# Fitting an antibody to a helix and its neighbouring strands

A glutamate juts from the end of a helix on our target, a muconolactone isomerase domain-containing protein from Actinomycetes. Beside it lie small hydrophobic side chains, with arginines farther along the helix and on the adjacent strands.

The target sequence: MEYLVDMRTTVPEGTTDDEVADMRRREAVRAAELVEQGNLLRLWRPPLAPGEWRTWGLFRADDADQLETVLASMPLRAWRTEDVTPLTPHPSDPGQPPR

The starting antibody Fv: VH: DVQLQESGPSLVKPSQTLSLTCSVTGDSITNFHLSWIRKFPGNRLEYMGYVSALGSAAYNPSLKSRISITRDTSKNQYYLDLNSVTTEDTATYYCANFLFSYWGQGTLVTVSA VL: DIVLTQSPATLSVTPGNSVSLSCRASQSEGIFIHWYQQKSHESPRLLIKFDSKRVSGIPSRFSGSGSGTDFTLSINSVETEDFGMYFCQQFDFPINTFGGGTKLEIK

Predicted complex (target, then binder):
């Protein structure tokens, strides 16, 4: 099942630039693993206000419990608020294979 | 226990299209991201491009006008097409997964008149 | 474009000695380096991913280190099965770049 996840990151006060860089690097490693596992399909940058850290992700998981496990495994989860929208195939989706 | 295996002709004439298949066993390719890599005589490796789990592709800019990477999920196969080959395209061609932890055995393709 | 320069091109070593293989990147930000071994007539074998993470099943005598533009593969107490080609690779979307390789050979 596919999920659209709106991920908003807020860096805690007092976090150093080195700590942010380390977190970004660890996040990139985990994201690459999730791509390999088939759990992360696409990432987008929505329109952003200045200084805003926000990403839209298309995730694939068996169910909402597996999705939570996937999201909890990401290092940036500690700094993030997530809005999850489950997606259902649309009959007119040009990417959907024929019956 | 994923396995990758390249197949196709070992000899291609200049100006023709080189066409290779990567067959996947041990898992379905619907969640799979696959890359093509080639090794020239003299041991230089070149990343050619990939096809994603959604079926979209991206290519090395040096090849972009000549390369196509596609898949067929019903056959569990990936395809590499390289158009207008020259002798400089003589290489061993590999398929590999996203993290490069699984590689096919490679297939040598010689481009010669 | 990112360029990876591996040095030396050839490294001769007596078994039992330790060696370091160098990979230098032309850019410093946002890159990860993977390391591969390739023996004659074999496919590349991933040794180290993401600069320093050893792949499961790879002997502990192999280690990766480095940051910025300078990366190193170390082999402690080289064994006879270790001789062959070693490649570094920049892992970045969408296009990955390989170094020119280092040949490790018996002295």
């Amino acid at each position: 099942m596919e999920y659209l996840v709106d991920m908003r990151t807020t860096v805690p006060e007092g976090t150093t630039d080195d700590e942010v860089a380390d977190m970004r690097r660890r996040e990139a490693v985990r994201a690459a693993e999730l791509v390999e596992q088939g759990n992360l399909l696409r990432l987008w940058r929505p329109p952003l206000a200045p200084g805003e850290w926000r990403t839209w992700g298309l995730f694939r998981a068996d169910d909402a419990d597996q999705l939570e496990t996937v999201l909890a495994s990401m290092p940036l989860r500690a700094w993030r608020t997530e809005d999850v929208t489950p997606l259902t195939p649309h009959p007119s989706d040009p990417g959907q294979p024929p019956r | 226990d994923v396995q990758l295996q390249e197949s196709g002709p070992s000899l291609v004439k200049p100006s023709q299209t080189l066409s290779l298949t990567c067959s996947v066993t041990g898992d379905s390719i619907t969640n799979f991201h696959l890359s093509w890599i080639r090794k020239f005589p003299g041991n230089r490796l070149e990343y050619m491009g990939y096809v994603s789990a959604l079926g979209s592709a991206a290519y090395n800019p040096s090849l972009k006008s000549r390369i196509s990477i596609t898949r067929d999920t019903s056959k569990n196969q990936y395809y590499l097409d390289l158009n207008s080959v020259t002798t400089e395209d003589t290489a061993t061609y590999y398929c590999a997964n996203f993290l490069f932890s699984y590689w096919g055995q490679g297939t040598l393709v010689t481009v010669s008149a | 474009d990112i360029v990876l320069t591996q040095s030396p091109a050839t490294l001769s070593v007596t078994p039992g000695n330790s060696v370091s293989l160098s990979c230098r990147a032309s850019q410093s930000e946002g890159i990860f380096i993977h390391w591969y071994q390739q023996k004659s007539h074999e496919s590349p074998r991933l040794l180290i991913k993401f600069d320093s993470k050893r792949v499961s099943g790879i002997p502990s005598r192999f280690s990766g280190s480095g940051s910025g533009t300078d990366f190193t593969l170390s082999i402690n107490s080289v064994e006879t099965e270790d001789f062959g080609m070693y490649f570094c690779q920049q892992f970045d979307f969408p296009i990955n770049t390989f170094g020119g390789g280092t040949k490790l050979e018996i002295k």

All structures and binding outcomes here are model predictions, and experiments might show something different. Numbering runs sequentially along each chain. Antibody residues carry VH or VL, and all others belong to the target.

At the start, that glutamate, Glu36, hydrogen-bonds to VH Asn97 and the backbones of VH Phe98 and VH Leu99 in CDR-H3. Aromatic side chains cover Ala28, Val29, Ala32 and Val35. On one flank VL Asp51 forms a salt bridge with Arg25, and on the other VH reaches the strand residues Leu41, Arg42 and Arg60.

Each round mutates the running best, initially the starting design, and is compared with it. Mutations carry forward only when the running best is replaced.

## The strand edge and the helix face

What happens with VH L54F and L99M plus VL I31L? Predicted affinity decreases sharply. VH Leu54 in CDR-H2 rested against Leu41 and Arg42, VH Leu99 against Ala32 and Glu36, and the VL Ile31 backbone bonded to Arg25. The replacements stay hydrophobic but change shape, which may spoil the fit. No reliable pose emerges to show where.

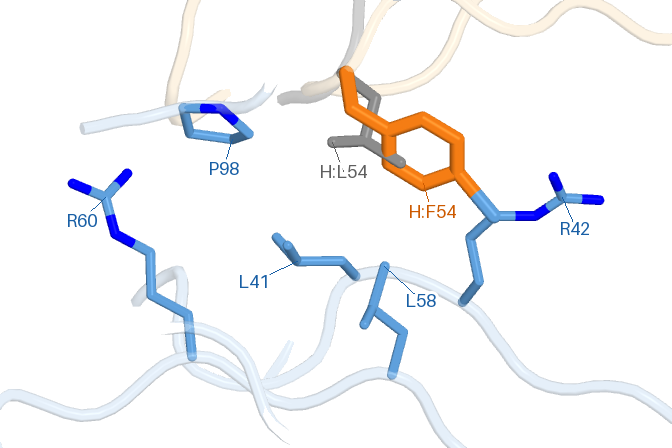
VH L54F near Leu41, Arg42 and Leu58, with the old side chain gray, the new one orange and target residues blue. The close-ups each come from a single predicted structure, whose polar contacts are dashed; the text goes by what most predictions agree on, which may be fewer bonds.

How does the pair VH N31E and L54M fare? It underperforms badly in silico. VH Asn31 in CDR-H1 hydrogen-bonded to Arg60, so glutamate looks like a natural partner, while methionine is a more flexible substitute for leucine. Yet the complex cannot be modelled with confidence. Opposite charges on paper do not guarantee a salt bridge.

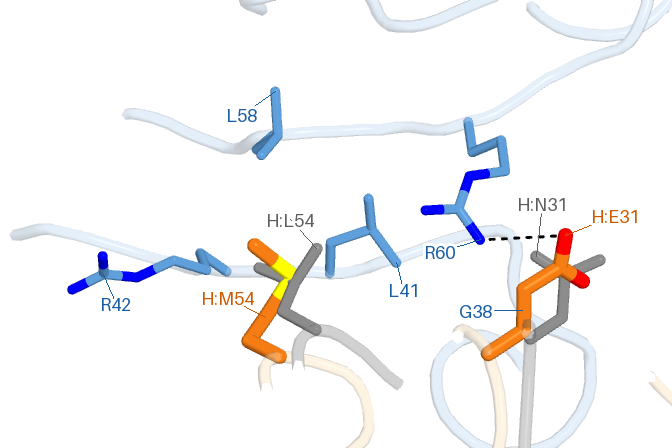
VH N31E and L54M with Leu41, Arg42 and Arg60.

What about VH T30Q, N97R and F98M with VL F32V? Predicted affinity again decreases steeply, and the pose is uncertain. The VH Thr30 backbone bonded to Arg60, VH Asn97 and VH Phe98 held Glu36, and VL Phe32 in CDR-L1 covered Arg25, Ala28 and Val29. Losing both rings while forcing a long arginine into CDR-H3 plausibly disrupts the centre.

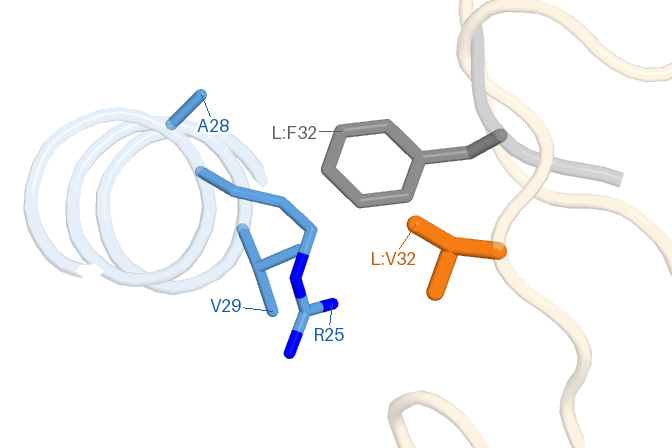
VL F32V beside Arg25, Ala28 and Val29.

Where do VH A53L and N97G with VL F32L and F50D lead? To a variant that underperforms by a wide margin in silico, with no dependable pose. VH Ala53 only grazed Leu41. More suggestively, glycine removes the side chain bonded to Glu36, and aspartate puts a charge where VL Phe50 in CDR-L2 covered the nonpolar Val29 and Ala32.

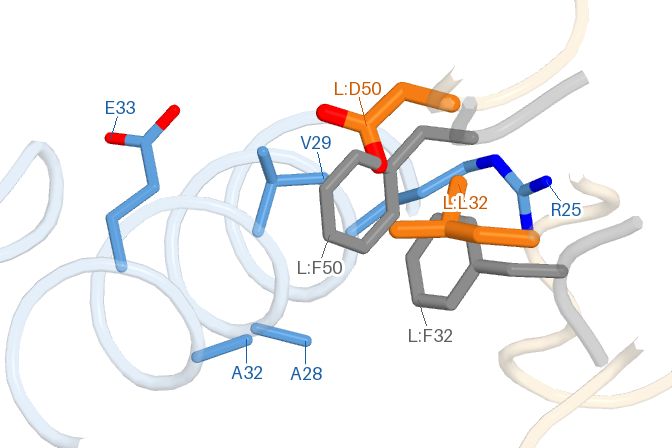
VL F32L and F50D laid onto the earlier pose, near Arg25, Val29 and Ala32.

And if VL F32L comes with VL V55L and VH N31R and A58G? Predicted affinity is essentially unchanged, so the start remains the running best. VL Leu32 keeps Arg25 and Val29 but misses Ala28. VH Arg31 replaces the hydrogen bond to Arg60 with a nearby like charge, and the other mutated positions have no steady contact. Leucine is thus tolerable at VL 32 in this company.

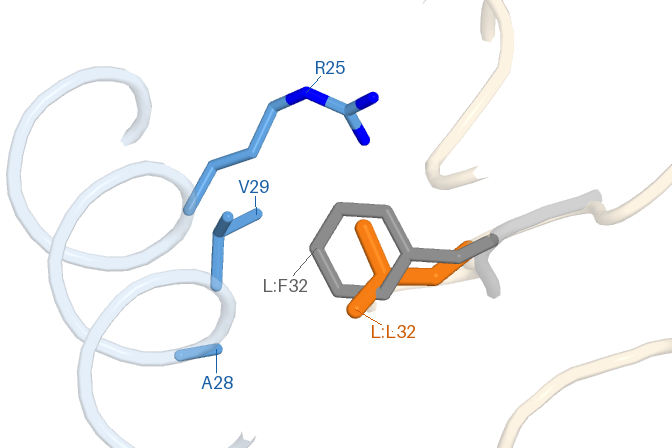
VL F32L against Arg25, Ala28 and Val29.

## CDR-H3 and the light-chain loops

What follows from VH F98Y with VL I31M, D51K and K53I? Predicted affinity decreases. VH Tyr98 still covers Ala32 and Val35 but lets go of Glu36. VL Ile53 settles on Val29, though VL Phe32 and VL Phe91 lose packing. Both the salt bridge and the backbone bond to Arg25 disappear, and placing lysine where aspartate faced that arginine is a likely contributor.

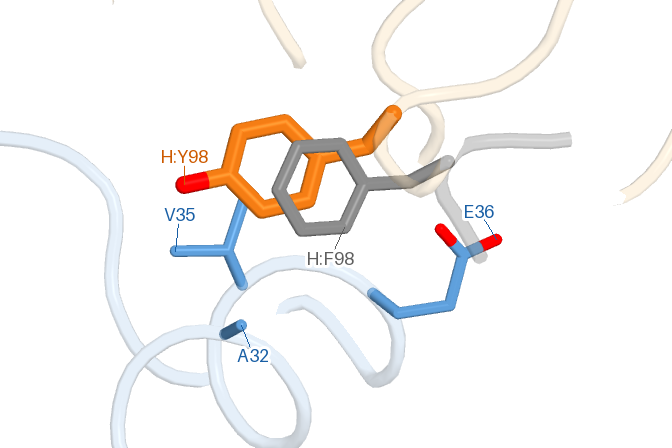
VH F98Y with Ala32, Val35 and Glu36.

How does VH F98Y do alongside VH L99Y and VL F50L? The combination underperforms heavily in silico. All of these positions touched Ala32, and the mutations add bulk on the VH side while removing a ring on the VL side. That may unbalance a snug fit, though the pose is too uncertain to tell.

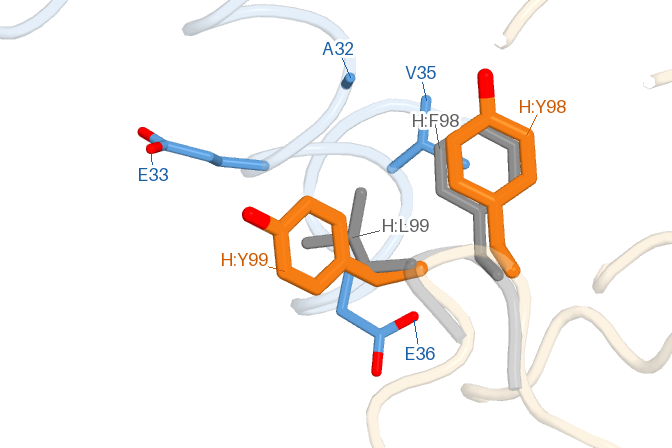
VH F98Y and L99Y laid onto the earlier pose, near Ala32, Val35 and Glu36.

What of VH A53Y and F98N with VL F32Y and D51Q? A large decrease in predicted affinity follows, without a trustworthy pose. Asparagine offers little hydrophobic cover for Ala32 and Val35, and neutral glutamine cannot form a salt bridge with Arg25. Either could matter, as could the tyrosines introduced beside Leu41 and the helix.

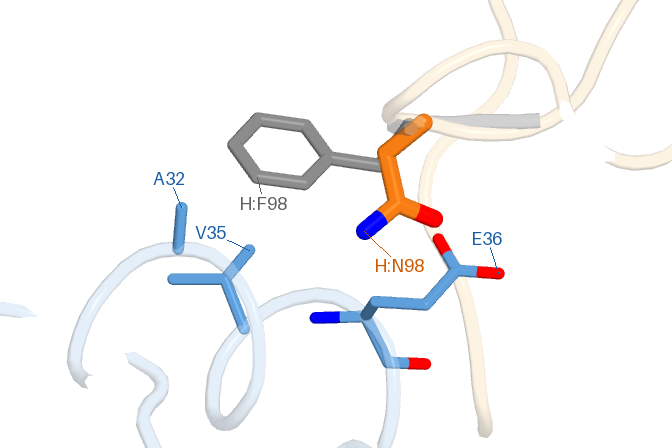
VH F98N laid onto the earlier pose, beside Ala32, Val35 and Glu36.

Next come VH T30S and L99F with VL F50Y and D51Y: what do they do? This set underperforms severely in silico, and its placement is unresolved. Serine could in principle preserve the backbone bond to Arg60. The other mutations enlarge side chains around Ala32 and remove the charge facing Arg25, making them likelier causes.

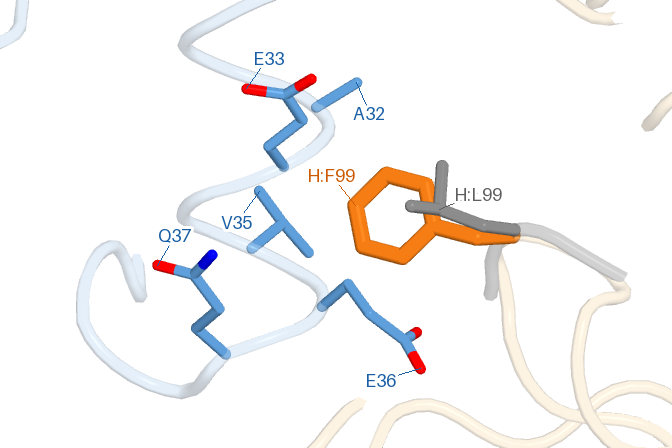
VH L99F laid onto the earlier pose, near Ala32, Glu33 and Glu36.

## The rim, from Arg25 to Arg60

What do VH N31Y and VL I31Y bring? The pair outperforms the start in silico and becomes the running best. VH Tyr31 trades a hydrogen bond for packing on Leu41 and Arg60, whose long side chain can lie against a ring. VL Tyr31 keeps the backbone bond to Arg25. Elsewhere VL Lys53 gains a salt bridge with Glu33, while VH Thr30 releases Arg60 and VL Phe91 leaves Ala32. Neither tyrosine can be credited alone.

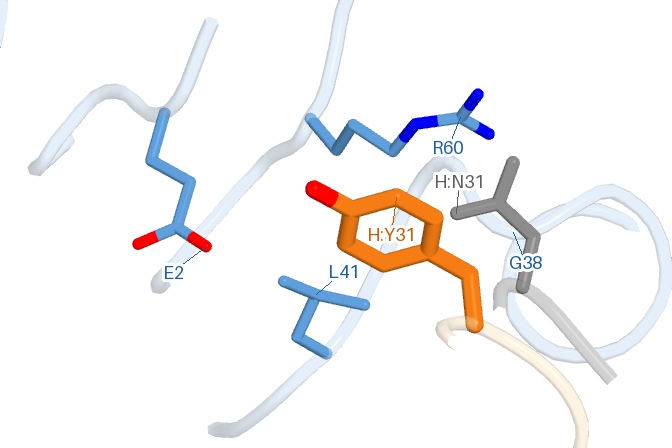
VH N31Y with Leu41 and Arg60.

Suppose we make VH Y31N and L54R with VL D51E? Predicted affinity decreases greatly, leaving no convincing pose. The reversion removes the new ring, and arginine at VH 54 brings positive charge to a spot that packed on Arg42. Glutamate keeps the charge of VL Asp51, but its extra length may not suit the pairing with Arg25.

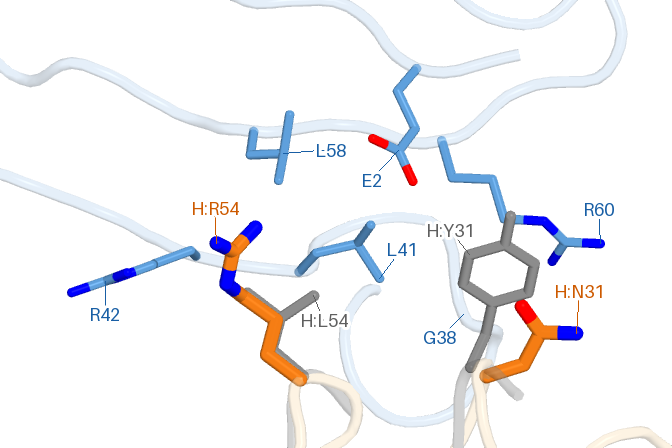
VH L54R and Y31N laid onto the earlier pose, near Leu41, Arg42 and Arg60.

How do VL E29D and F32L compare? They underperform the running best in silico. Neither acid at VL 29 makes steady contact. VL Leu32 again misses Ala28, and VL Tyr31 loses its backbone bond to Arg25, although VL Phe91 regains Ala32. The loop's hold on the helix may be looser in this setting.

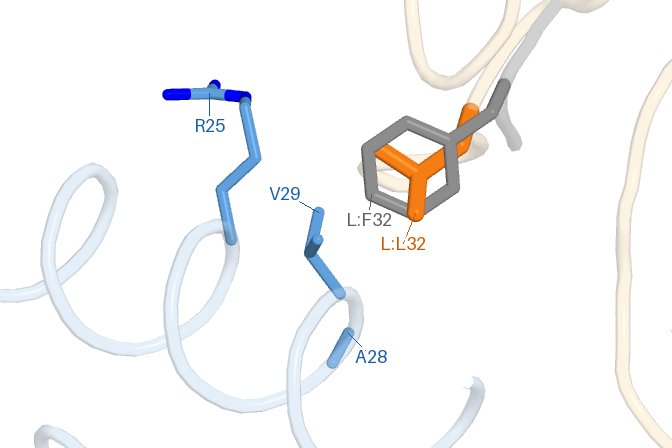
VL F32L near Arg25, Ala28 and Val29.

What if VH takes L54E and L99E? The decrease in predicted affinity is large, and no pose is credible. Glutamate at VH 54 might have paired with Arg42, but gives up leucine's packing there. At VH 99 it would face Ala32 and the like-charged Glu36, probably a poor home for an acid.

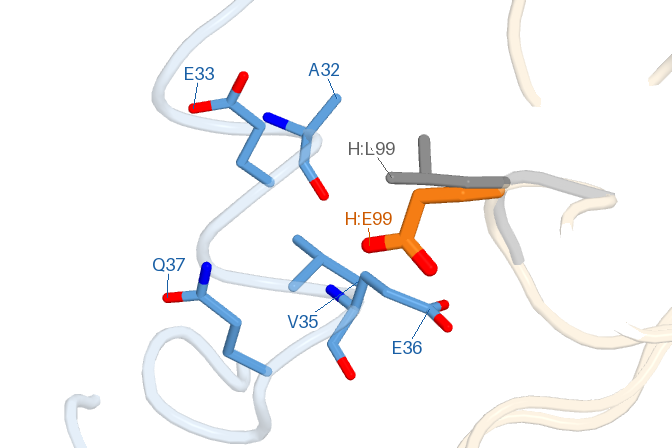
VH L99E laid onto the earlier pose, near Ala32, Glu33 and Glu36.

What comes of VH F32R and S56E with VL E29D and G30L? Predicted affinity increases, and this becomes the running best. None of these positions had a steady contact before. Now VH Arg32 hydrogen-bonds to the Gln37 backbone at the helix end, where carbonyls tend to welcome a positive donor. VH Glu56 forms a salt bridge with Arg42, VL Leu30 lies against Arg25, and VL Asp29 stays uninvolved. VH Leu54 also reaches Leu58, and VL Phe91 returns to Ala32. The gain plausibly reflects a wider footprint around an intact centre.

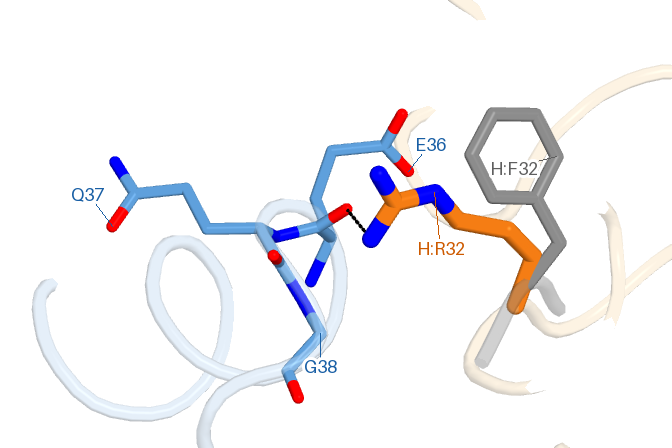
VH F32R with Glu36, Gln37 and Gly38.

## The loops beside the helix end and the small residues

What does VH H33Q do together with VL F32L and P94G? The variant outperforms the running best in silico and replaces it. VH Gln33 only brushes Val35, and VL Gly94 makes no steady contact. VL Leu32 now holds Arg25 and Ala28 but not Val29. Meanwhile VL Phe93 reaches Ala28 and Ala31, and VL Leu30 adds Arg24. Removing proline may let CDR-L3 settle closer. Since F32L has accompanied losses, a tie and a gain, its value may depend on its neighbours.

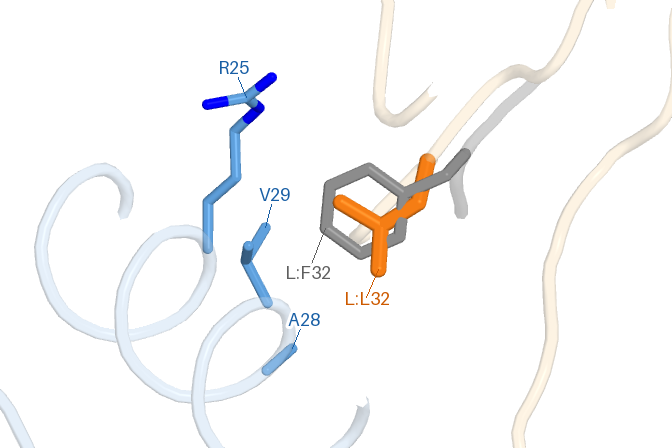
VL F32L alongside Arg25, Ala28 and Val29.

How about VH Y31R and Q33Y? Predicted affinity decreases. VH Tyr33 packs on Val35, which glutamine only skimmed. VH Arg31 still lies against Arg60 but brings a like charge close. Repulsion is conceivable, though this arginine appeared earlier without a net loss, so the contacts leave the cause open.

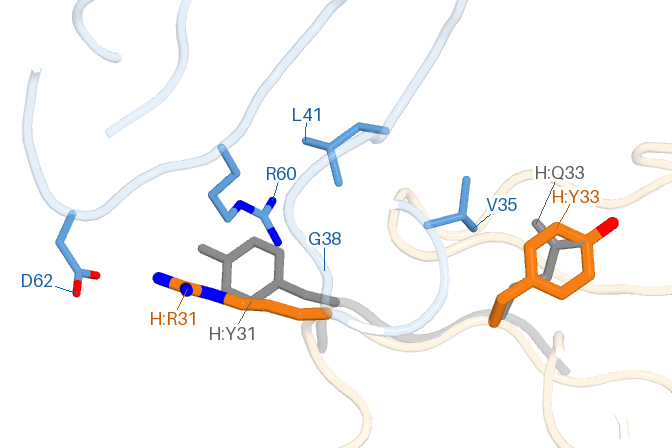
VH Y31R and Q33Y with Val35, Leu41 and Arg60.

What is the effect of VH R32D and A53T with VL D51E? The design underperforms markedly in silico and cannot be placed reliably. VH Arg32 was bonding to the backbones of Glu36 and Gln37, whose carbonyls aspartate would probably repel. Threonine adds a branch near Leu41, and the acid facing Arg25 is lengthened again.

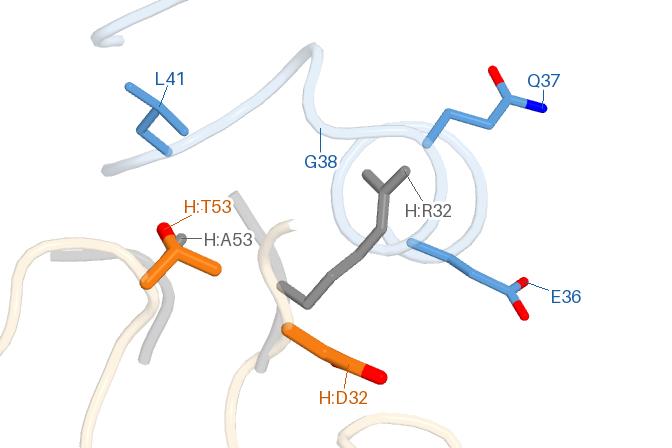
VH R32D and A53T laid onto the earlier pose, near Glu36, Gln37 and Leu41.

And VH Y31R paired with VL L30Y? Predicted affinity holds about level, and the running best stays. VH Arg31 again packs on Arg60 despite their shared charge. VL Tyr30 loses leucine's contacts with Arg24 and Arg25, while VL Phe93 gains Val35. This tie suggests that the arginine alone does not explain the loss seen with VH Q33Y.

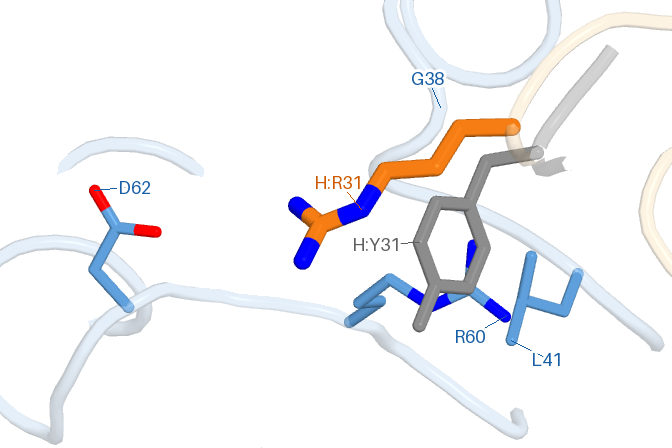
VH Y31R near Leu41, Arg60 and Asp62.

## What the site asks of a binder

The overall best comes from the round that introduced VH H33Q with VL F32L and P94G. It also carries VH N31Y, F32R and S56E and VL E29D, G30L and I31Y. It far outperforms the start in silico, with a confidently modelled interface.

Its sequence: VH: DVQLQESGPSLVKPSQTLSLTCSVTGDSITYRQLSWIRKFPGNRLEYMGYVSALGEAAYNPSLKSRISITRDTSKNQYYLDLNSVTTEDTATYYCANFLFSYWGQGTLVTVSA VL: DIVLTQSPATLSVTPGNSVSLSCRASQSDLYLIHWYQQKSHESPRLLIKFDSKRVSGIPSRFSGSGSGTDFTLSINSVETEDFGMYFCQQFDFGINTFGGGTKLEIK

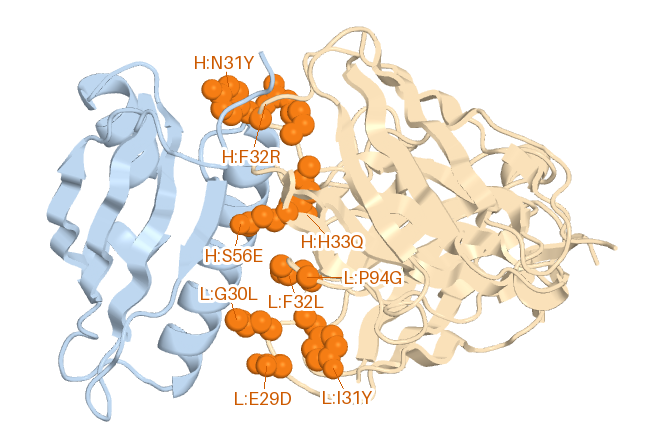
The final complex, with the target pale blue, the binder pale orange and side chains that differ from the start as orange spheres.

At the centre, the predictions favor close hydrophobic cover of Ala28, Val29, Ala31, Ala32 and Val35. Phenylalanines at VH 98 and VL 50, 91 and 93 supply it, along with leucines at VH 99 and VL 32. Glu36 takes a hydrogen bond from the compact VH Asn97, and VH Arg32 bonds to the backbone at the helix end.

On the flanks, they favor giving arginines both acids and nonpolar surfaces. Arg25 has VL Asp51 with VL Leu30 and VL Leu32, while Arg42 has VH Glu56 with VH Leu54, which also covers Leu41 and Leu58. VH Tyr31 rests on Arg60, though that position appears more forgiving.

The predictions argue against reshaping or charging the central packing residues, replacing VH Asn97, VH Leu54 or VL Asp51, and putting an acid at the helix end. Because mutations always came in groups, these cautions are inferences. The modelled gains came from preserving those anchors while extending contact around them.